# Tuning a minibinder against Cas5

The starting design was an 89-residue minibinder directed at CRISPR-associated protein Cas5 from the Bacteroidota/Chlorobiota group.

Target sequence: MEKLISIHIKSDFGVFKKPDTNTPMYFTFNMLHKPALLGILGAIIGENGFQKYGEMPDYYKKLKDIKVAIAPLEENNKLFHHNGNFVKTIITYNNTTGLANEDGNLIVREQTLVFPAFKCWLLLDLDKNIEVKLYTYLKESYAEYLPYMGKNEFSIWWDSFTEYDFEGFSPIDNFYIMSLFIKKETLKDGKNNSCFQPSVFSGIENKFSYFERLPIAYEEDPLFQYKYEDFVFTNWELKQIYTLPKSYLLYKLSNNEVIQMF

Starting binder: GRRMTESEVEAYETLADALADLDDVDAFQLIVEDGRLSAVYVETTDGEEIDVDDLDFSDVPDDVEIRILDQRKRPDYPELEAEIVELDR

This is the structural model for those sequences.
Amino acid sequence: MEKLISIHIKSDFGVFKKPDTNTPMYFTFNMLHKPALLGILGAIIGENGFQKYGEMPDYYKKLKDIKVAIAPLEENNKLFHHNGNFVKTIITYNNTTGLANEDGNLIVREQTLVFPAFKCWLLLDLDKNIEVKLYTYLKESYAEYLPYMGKNEFSIWWDSFTEYDFEGFSPIDNFYIMSLFIKKETLKDGKNNSCFQPSVFSGIENKFSYFERLPIAYEEDPLFQYKYEDFVFTNWELKQIYTLPKSYLLYKLSNNEVIQMF
Amino acid sequence: GRRMTESEVEAYETLADALADLDDVDAFQLIVEDGRLSAVYVETTDGEEIDVDDLDFSDVPDDVEIRILDQRKRPDYPELEAEIVELDR
């Protein structure tokens, strides 16, 4: 039996660290991505993270097939400068923290999200014991391990547990997508094209389209490199211009919102 | 209020597709105000400038500026620091 639920995941600060770069600073992804979400869920139900070098963590093995949808929340609108683009700060850590690296005088600067908040939808299969546990813990606001947003000091809380009736959605008219959605799909000619086009609208409404290249999974190799997709978050009304593969999951929810699950 | 034309919508999507094809672009944002594309913000992988010479902006309105966000200089609050790149049309 499938259940579609949502929660609002929040923190005072958050870091979704981008892989190593050639700069003296660490950058964050702006959006919560699926691998990070699965890690948060894993902590909630008490599944172990990375325990052994080269070995996929238990939480990921058990949770990776859960379909999710993610959207940024504007709960602190005065800090949300460009709809979907969170305010960021730079936190400097000095070598007195005991980090043992290069030259012994390590100063670490990390780009950090300020008051990040995300709405997360989960499609849970209640025929699976671990997903029953996840459903129950999310509904009852219980966690076995303290979840955090990138660093232990960035504690997470969640609220607004909501359940939905849902159905598959095939747009025939213009529509909105309330979540992040994958922009590109491979067309028959092999080109990377957007499957949706913004529709014409009146000019008095402010509109935005936010694009970010985000992790969707870990690669199935010992290095656990990220597998990326091109995501969009927009308040633009959309028109579908290309046929989507059946694996592209659009759902219409009982509150009339449309989301893309991945 | 000003209503966008279909050709303007197509031009903005052509710009978005071009930006999405750049390897060094991690994120970008298009802002439309009063039916007009008013801002383009671009984030690069390492805070590096993008090579705009490879982009085709011939269908983008002349008053649009691309602003490359220097992630190393982002303030503690919502003010953005950007380098303005004038398009070669």

The binder's first strand paired with a target strand, with backbone hydrogen bonds running from binder D26, F28, L30 and V32 to target R213, F211, S209 and K207. Alongside, its first helix rested against target P198 and V200, while binder E13 and D17 formed salt bridges with target K183.

All structures here were computed, and every binding outcome is a prediction drawn from them, not a measurement. Each round altered the current lead, initially the starting binder.

## Round 1

With E13R, F28L and I31V, predicted affinity fell. In the helix, R13 gave up the salt bridge to target K183 for a hydrogen bond to Q197. In the strand, L28 still met target F211, V31 remained peripheral, and the binder shifted. Placing a positive charge near lysine or losing an aromatic ring may have contributed.

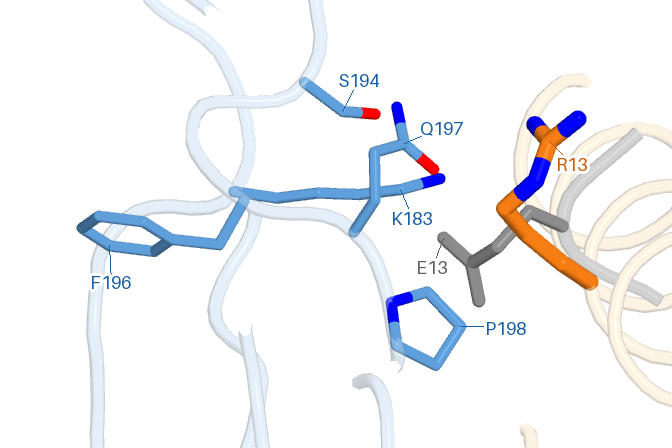
E13R near target K183, Q197 and P198, with the old side chain gray, the new one orange and target residues blue. Only one of the repeated predictions is pictured each time, with dashes for its possible hydrogen bonds; the discussion ignores those that don't recur across predictions.

## Round 2

E6K, R72F and R74M were predicted to be tolerated. Helix residue 6 loosened against target V200. On the third strand, F72 lost arginine's contacts with target M25 and F27, while M74 reached I90. The binder repositioned and its E13 salt bridge disappeared, suggesting that these contacts were replaceable. The lead was unchanged.

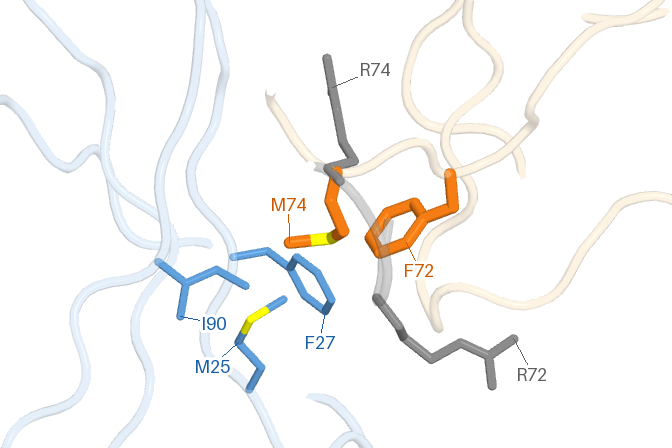
R72F and R74M with target M25, F27 and I90, the old binder overlaid on the new pose.

## Round 3

Predicted binding was essentially unchanged by A27S, D46N and Q71K. Small serine kept alanine's strand contact with target E212, and loop residue 46 stayed at the margin. K71 lost contact with target F27, apparently at little cost.

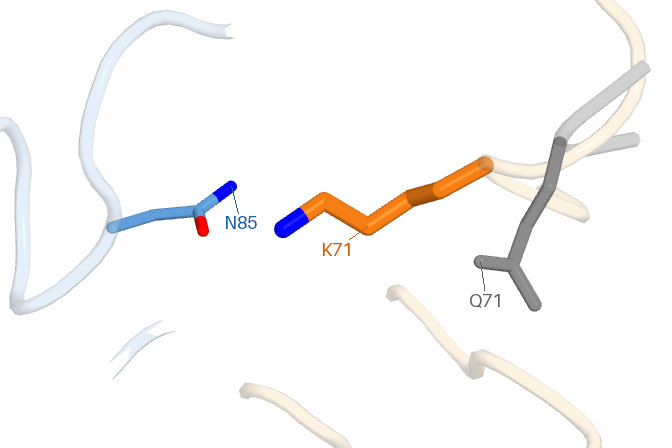
Q71K and target N85, with the old binder overlaid on the new pose.

## Round 4

A20V, I31K and D34N left predicted affinity about level. The bulkier V20 in the helix traded target F211 for D230, while binder A16 and L30 took up contact with F211 in an adjusted pose, perhaps compensating. Positions 31 and 34 only grazed the target before and after.

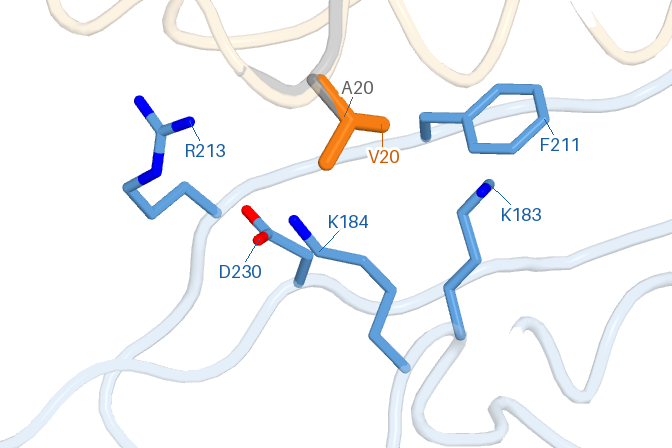
A20V among target K183, F211, R213 and D230.

## Round 5

The combination of E6W, L22D and T45W was predicted to be damaging. W6 still lay against target V200. In the loops, D22 gained a backbone hydrogen bond to target R213, and position 45, previously free, now met K18, F29, R213 and Y228. Binder E13 lost its salt bridge, but round 2 had tolerated that, so the contacts left the decline unexplained.

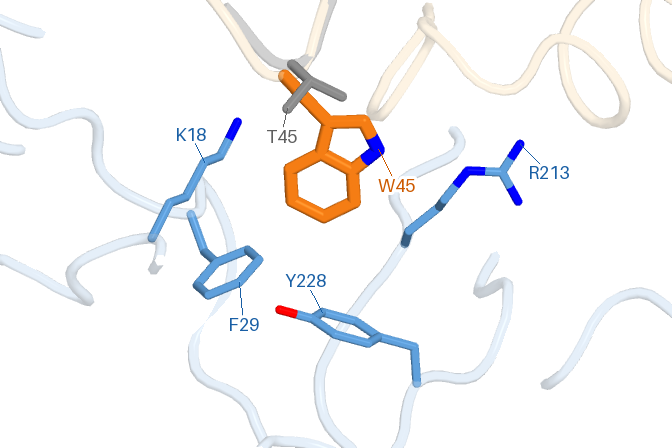
T45W beside target K18, F29, R213 and Y228.

## Round 6

Predicted binding was much weaker after M4W, D21E and F28I. W4, in the opening loop, retained contact with target W236, E21 in the helix gained a salt bridge to K184, and I28 preserved strand pairing with F211. The binder moved, possibly to accommodate tryptophan or branched isoleucine, but no lost contact accounted for the drop.

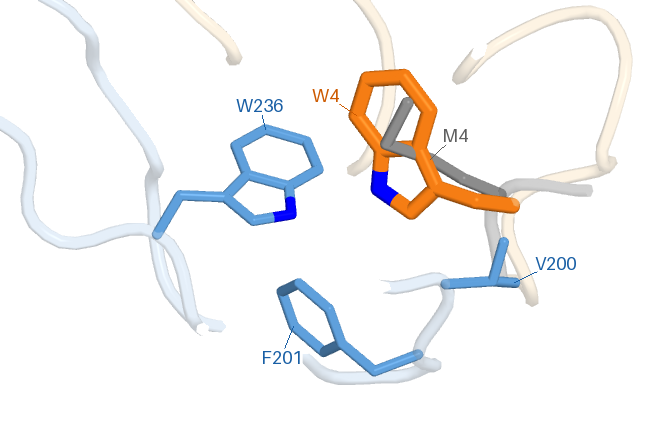
M4W near target V200, F201 and W236.

## Round 7

T14V, E33R and D76G improved predicted binding and became the current lead. Helix position 14 remained off the interface, strand position 33 still skimmed target N206, and loop position 76 lost its faint contacts with K88 and I90. The benefit may have been indirect: the binder resettled, and its Y12 formed hydrogen bonds with the side chain and backbone of target S209.

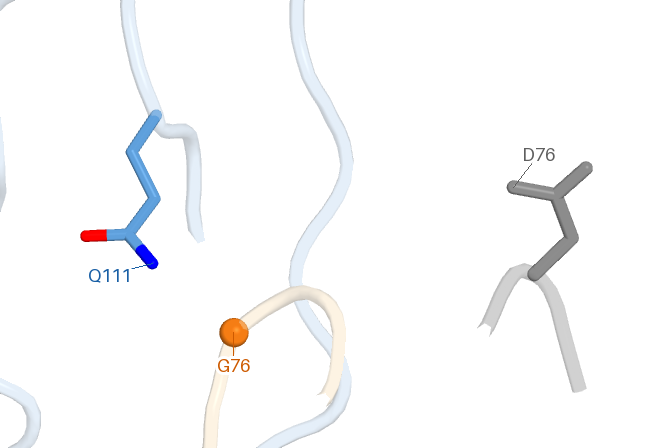
D76G and target Q111, with the old binder overlaid on the new pose.

## Round 8

L22V, A27K and R33D made little difference to predicted affinity. Loop residue 22 lost its backbone hydrogen bond to target R213. On the strand, K27 hydrogen-bonded to target N85 but approached the like-charged K88, effects that may have offset each other. Position 33 stayed marginal despite its reversed charge. The round 7 design remained the lead.

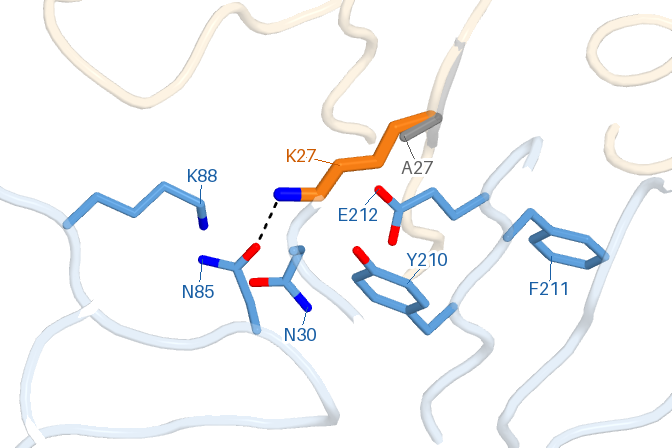
A27K near target N85, K88, Y210 and E212.

## Round 9

Predicted affinity rose with T45S, D54A and P78N, which were carried forward. None of these positions, two in loops and one in the fourth strand, held a steady target contact before or after. Elsewhere, binder E6 gained a salt bridge to target K239 and binder Q29 regained contact with N85, although binder E43 lost its bridge to K18. A subtle change in seating was plausible, but no single substitution could be credited.

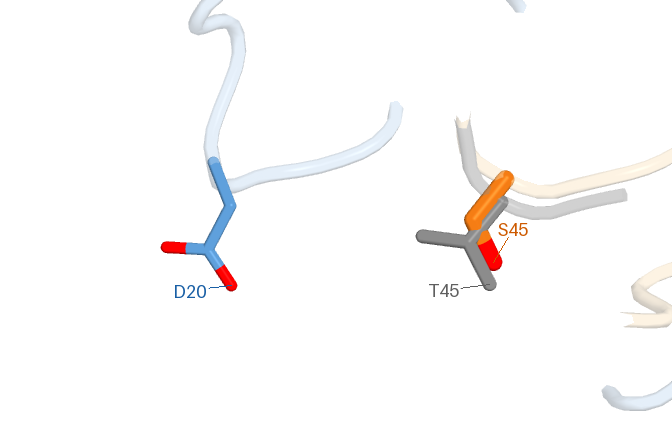
T45S and target D20.

## Round 10

A20K, F28P and Q29N sharply reduced predicted binding. K20 brought positive charge close to target K184, and binder D21 lost its salt bridge to that lysine. The shorter N29 no longer reached target N85. P28 retained a backbone bond with target F211, but proline cannot donate a backbone hydrogen bond and probably suited the paired strand poorly.

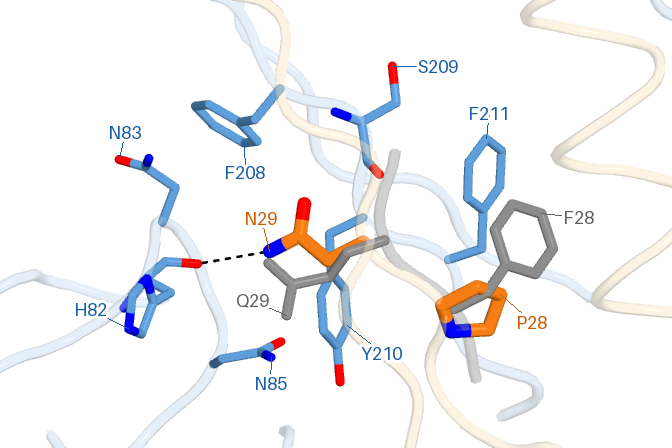
Q29N and F28P near target N85, Y210 and F211.

## Round 11

The substitutions E13Q, R33E and E48D were predicted to be tolerated, and the lead stood. Neutral Q13 lost the salt bridge to target K183 but lay against Q197 and P198, suggesting that this helix position did not need a negative charge. E33 settled against target N206, while loop residue 48 stayed clear.

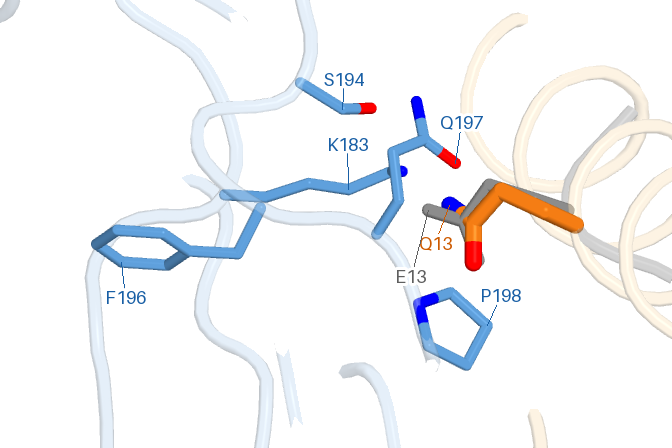
E13Q beside target K183, Q197 and P198.

## Round 12

Predicted affinity fell steeply with F28L, L30V and R33P, all in the first strand. Backbone bonds to target F211 and S209 survived, and P33 added one to N206. In the helix, however, binder E13 lost its bridge to target K183, D17 its hydrogen bond to S194, and Y12 its bond to the S209 backbone. Smaller strand side chains, or the rigid proline, may have unsettled the neighboring helix.

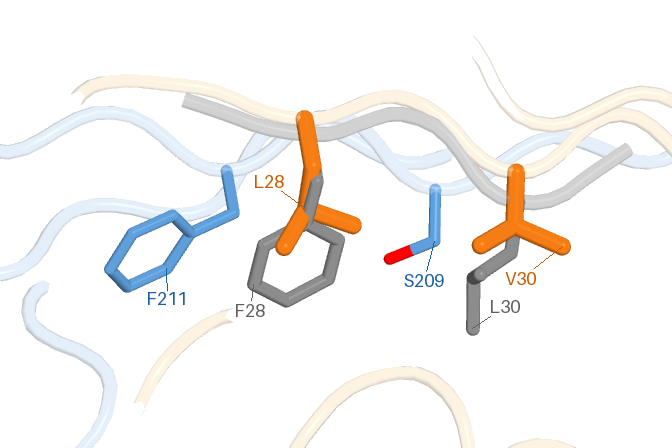
F28L and L30V opposite target S209 and F211.

## Round 13

After E6Q, A27V and E43S, predicted binding was comparable to that of the lead. Q6 kept contact with target V200 but lost the K239 salt bridge, which therefore seemed dispensable. V27 touched target Y210 as well as E212, and second-strand residue 43 lost only a faint contact with N85.

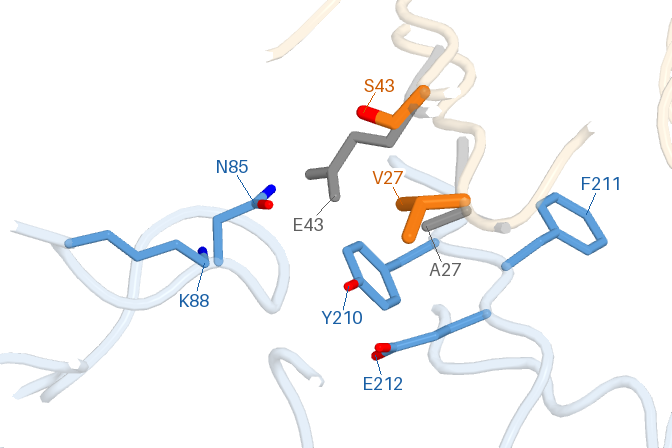
A27V and E43S near target N85, Y210 and E212.

## Round 14

T5W, Y12Q and D17T weakened predicted binding. Loop residue 5 remained peripheral. Y12 had set its ring against target P198 and W236 and hydrogen-bonded to S209 and W236, whereas glutamine merely brushed W236. T17 lost aspartate's salt bridge to target K183 and hydrogen bond to S194. Either helix substitution could have explained the decline.

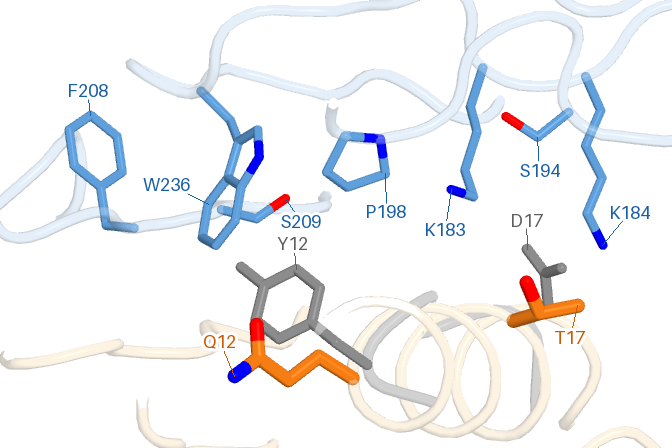
Y12Q and D17T with target K183, S194, P198, S209 and W236.

## Round 15

Predicted affinity held steady with E13Q, F28W and L30M, leaving the lead in place. Q13 replaced its salt bridge with a hydrogen bond to the backbone of target F196. M30 maintained strand pairing, and W28 covered target S209 as well as F211, consistent with this site suiting an aromatic ring.

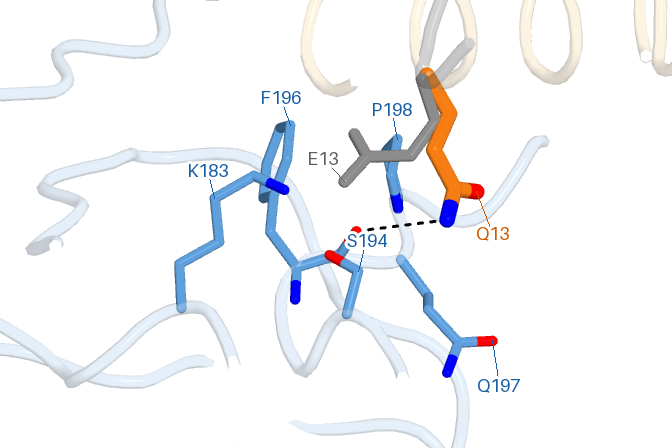
E13Q near target K183, F196, Q197 and P198.

## Round 16

F28L, Q29D and V32F reduced predicted binding. Strand pairing persisted and F32 added side-chain contact with target K207, but D29 fell short of N85, and binder Y12 lost its hydrogen bonds to S209. Like every other nonaromatic replacement at position 28, leucine came with weaker predicted binding, although none was tested alone.

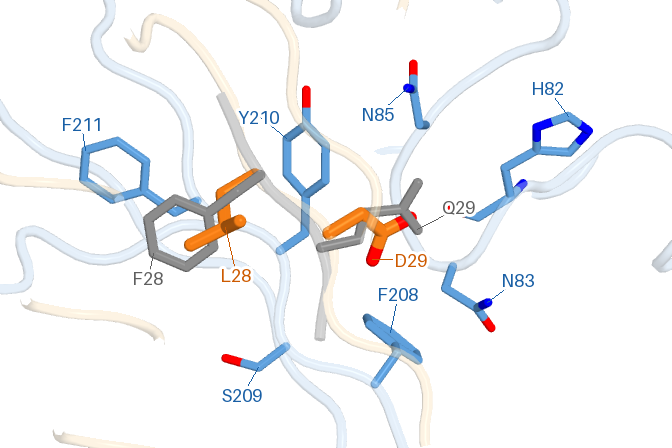
Q29D and F28L near target N85, Y210 and F211.

## What the predictions favor

The best design came from round 9 and carried T14V, E33R, T45S, D54A, D76G and P78N. Its interface was modelled with confidence, and its predicted binding was much stronger than at the start.

Final binder: GRRMTESEVEAYEVLADALADLDDVDAFQLIVRDGRLSAVYVETSDGEEIDVDALDFSDVPDDVEIRILDQRKRPGYNELEAEIVELDR

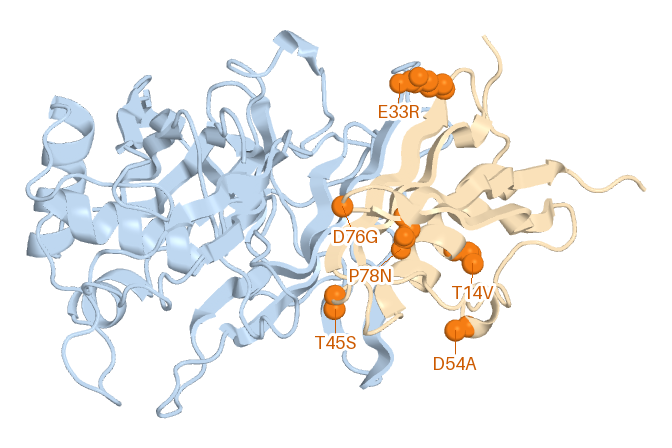
The final complex, with the target pale blue, the binder pale orange and side chains that differ from the start as orange spheres.

Because substitutions came in groups, individual preferences remained inferences. The predictions favored a binder strand, residues 26 to 32, paired along target K207 to R213. It did best with an aromatic residue at 28 against target F211 and glutamine at 29 within reach of N85 and Y210. Position 30 accepted leucine or methionine, and position 27 was permissive.

On the helix, the models favored tyrosine at 12, combining a ring for target P198 and W236 with a hydroxyl for S209. They also favored aspartate at 17 facing target K183, glutamate or glutamine at 13, and a small nonpolar residue at 20.

The features to avoid were nonaromatic residues at 28, proline in the pairing strand, shorter side chains at 29, and positive charge at 13 or 20 near target K183 and K184.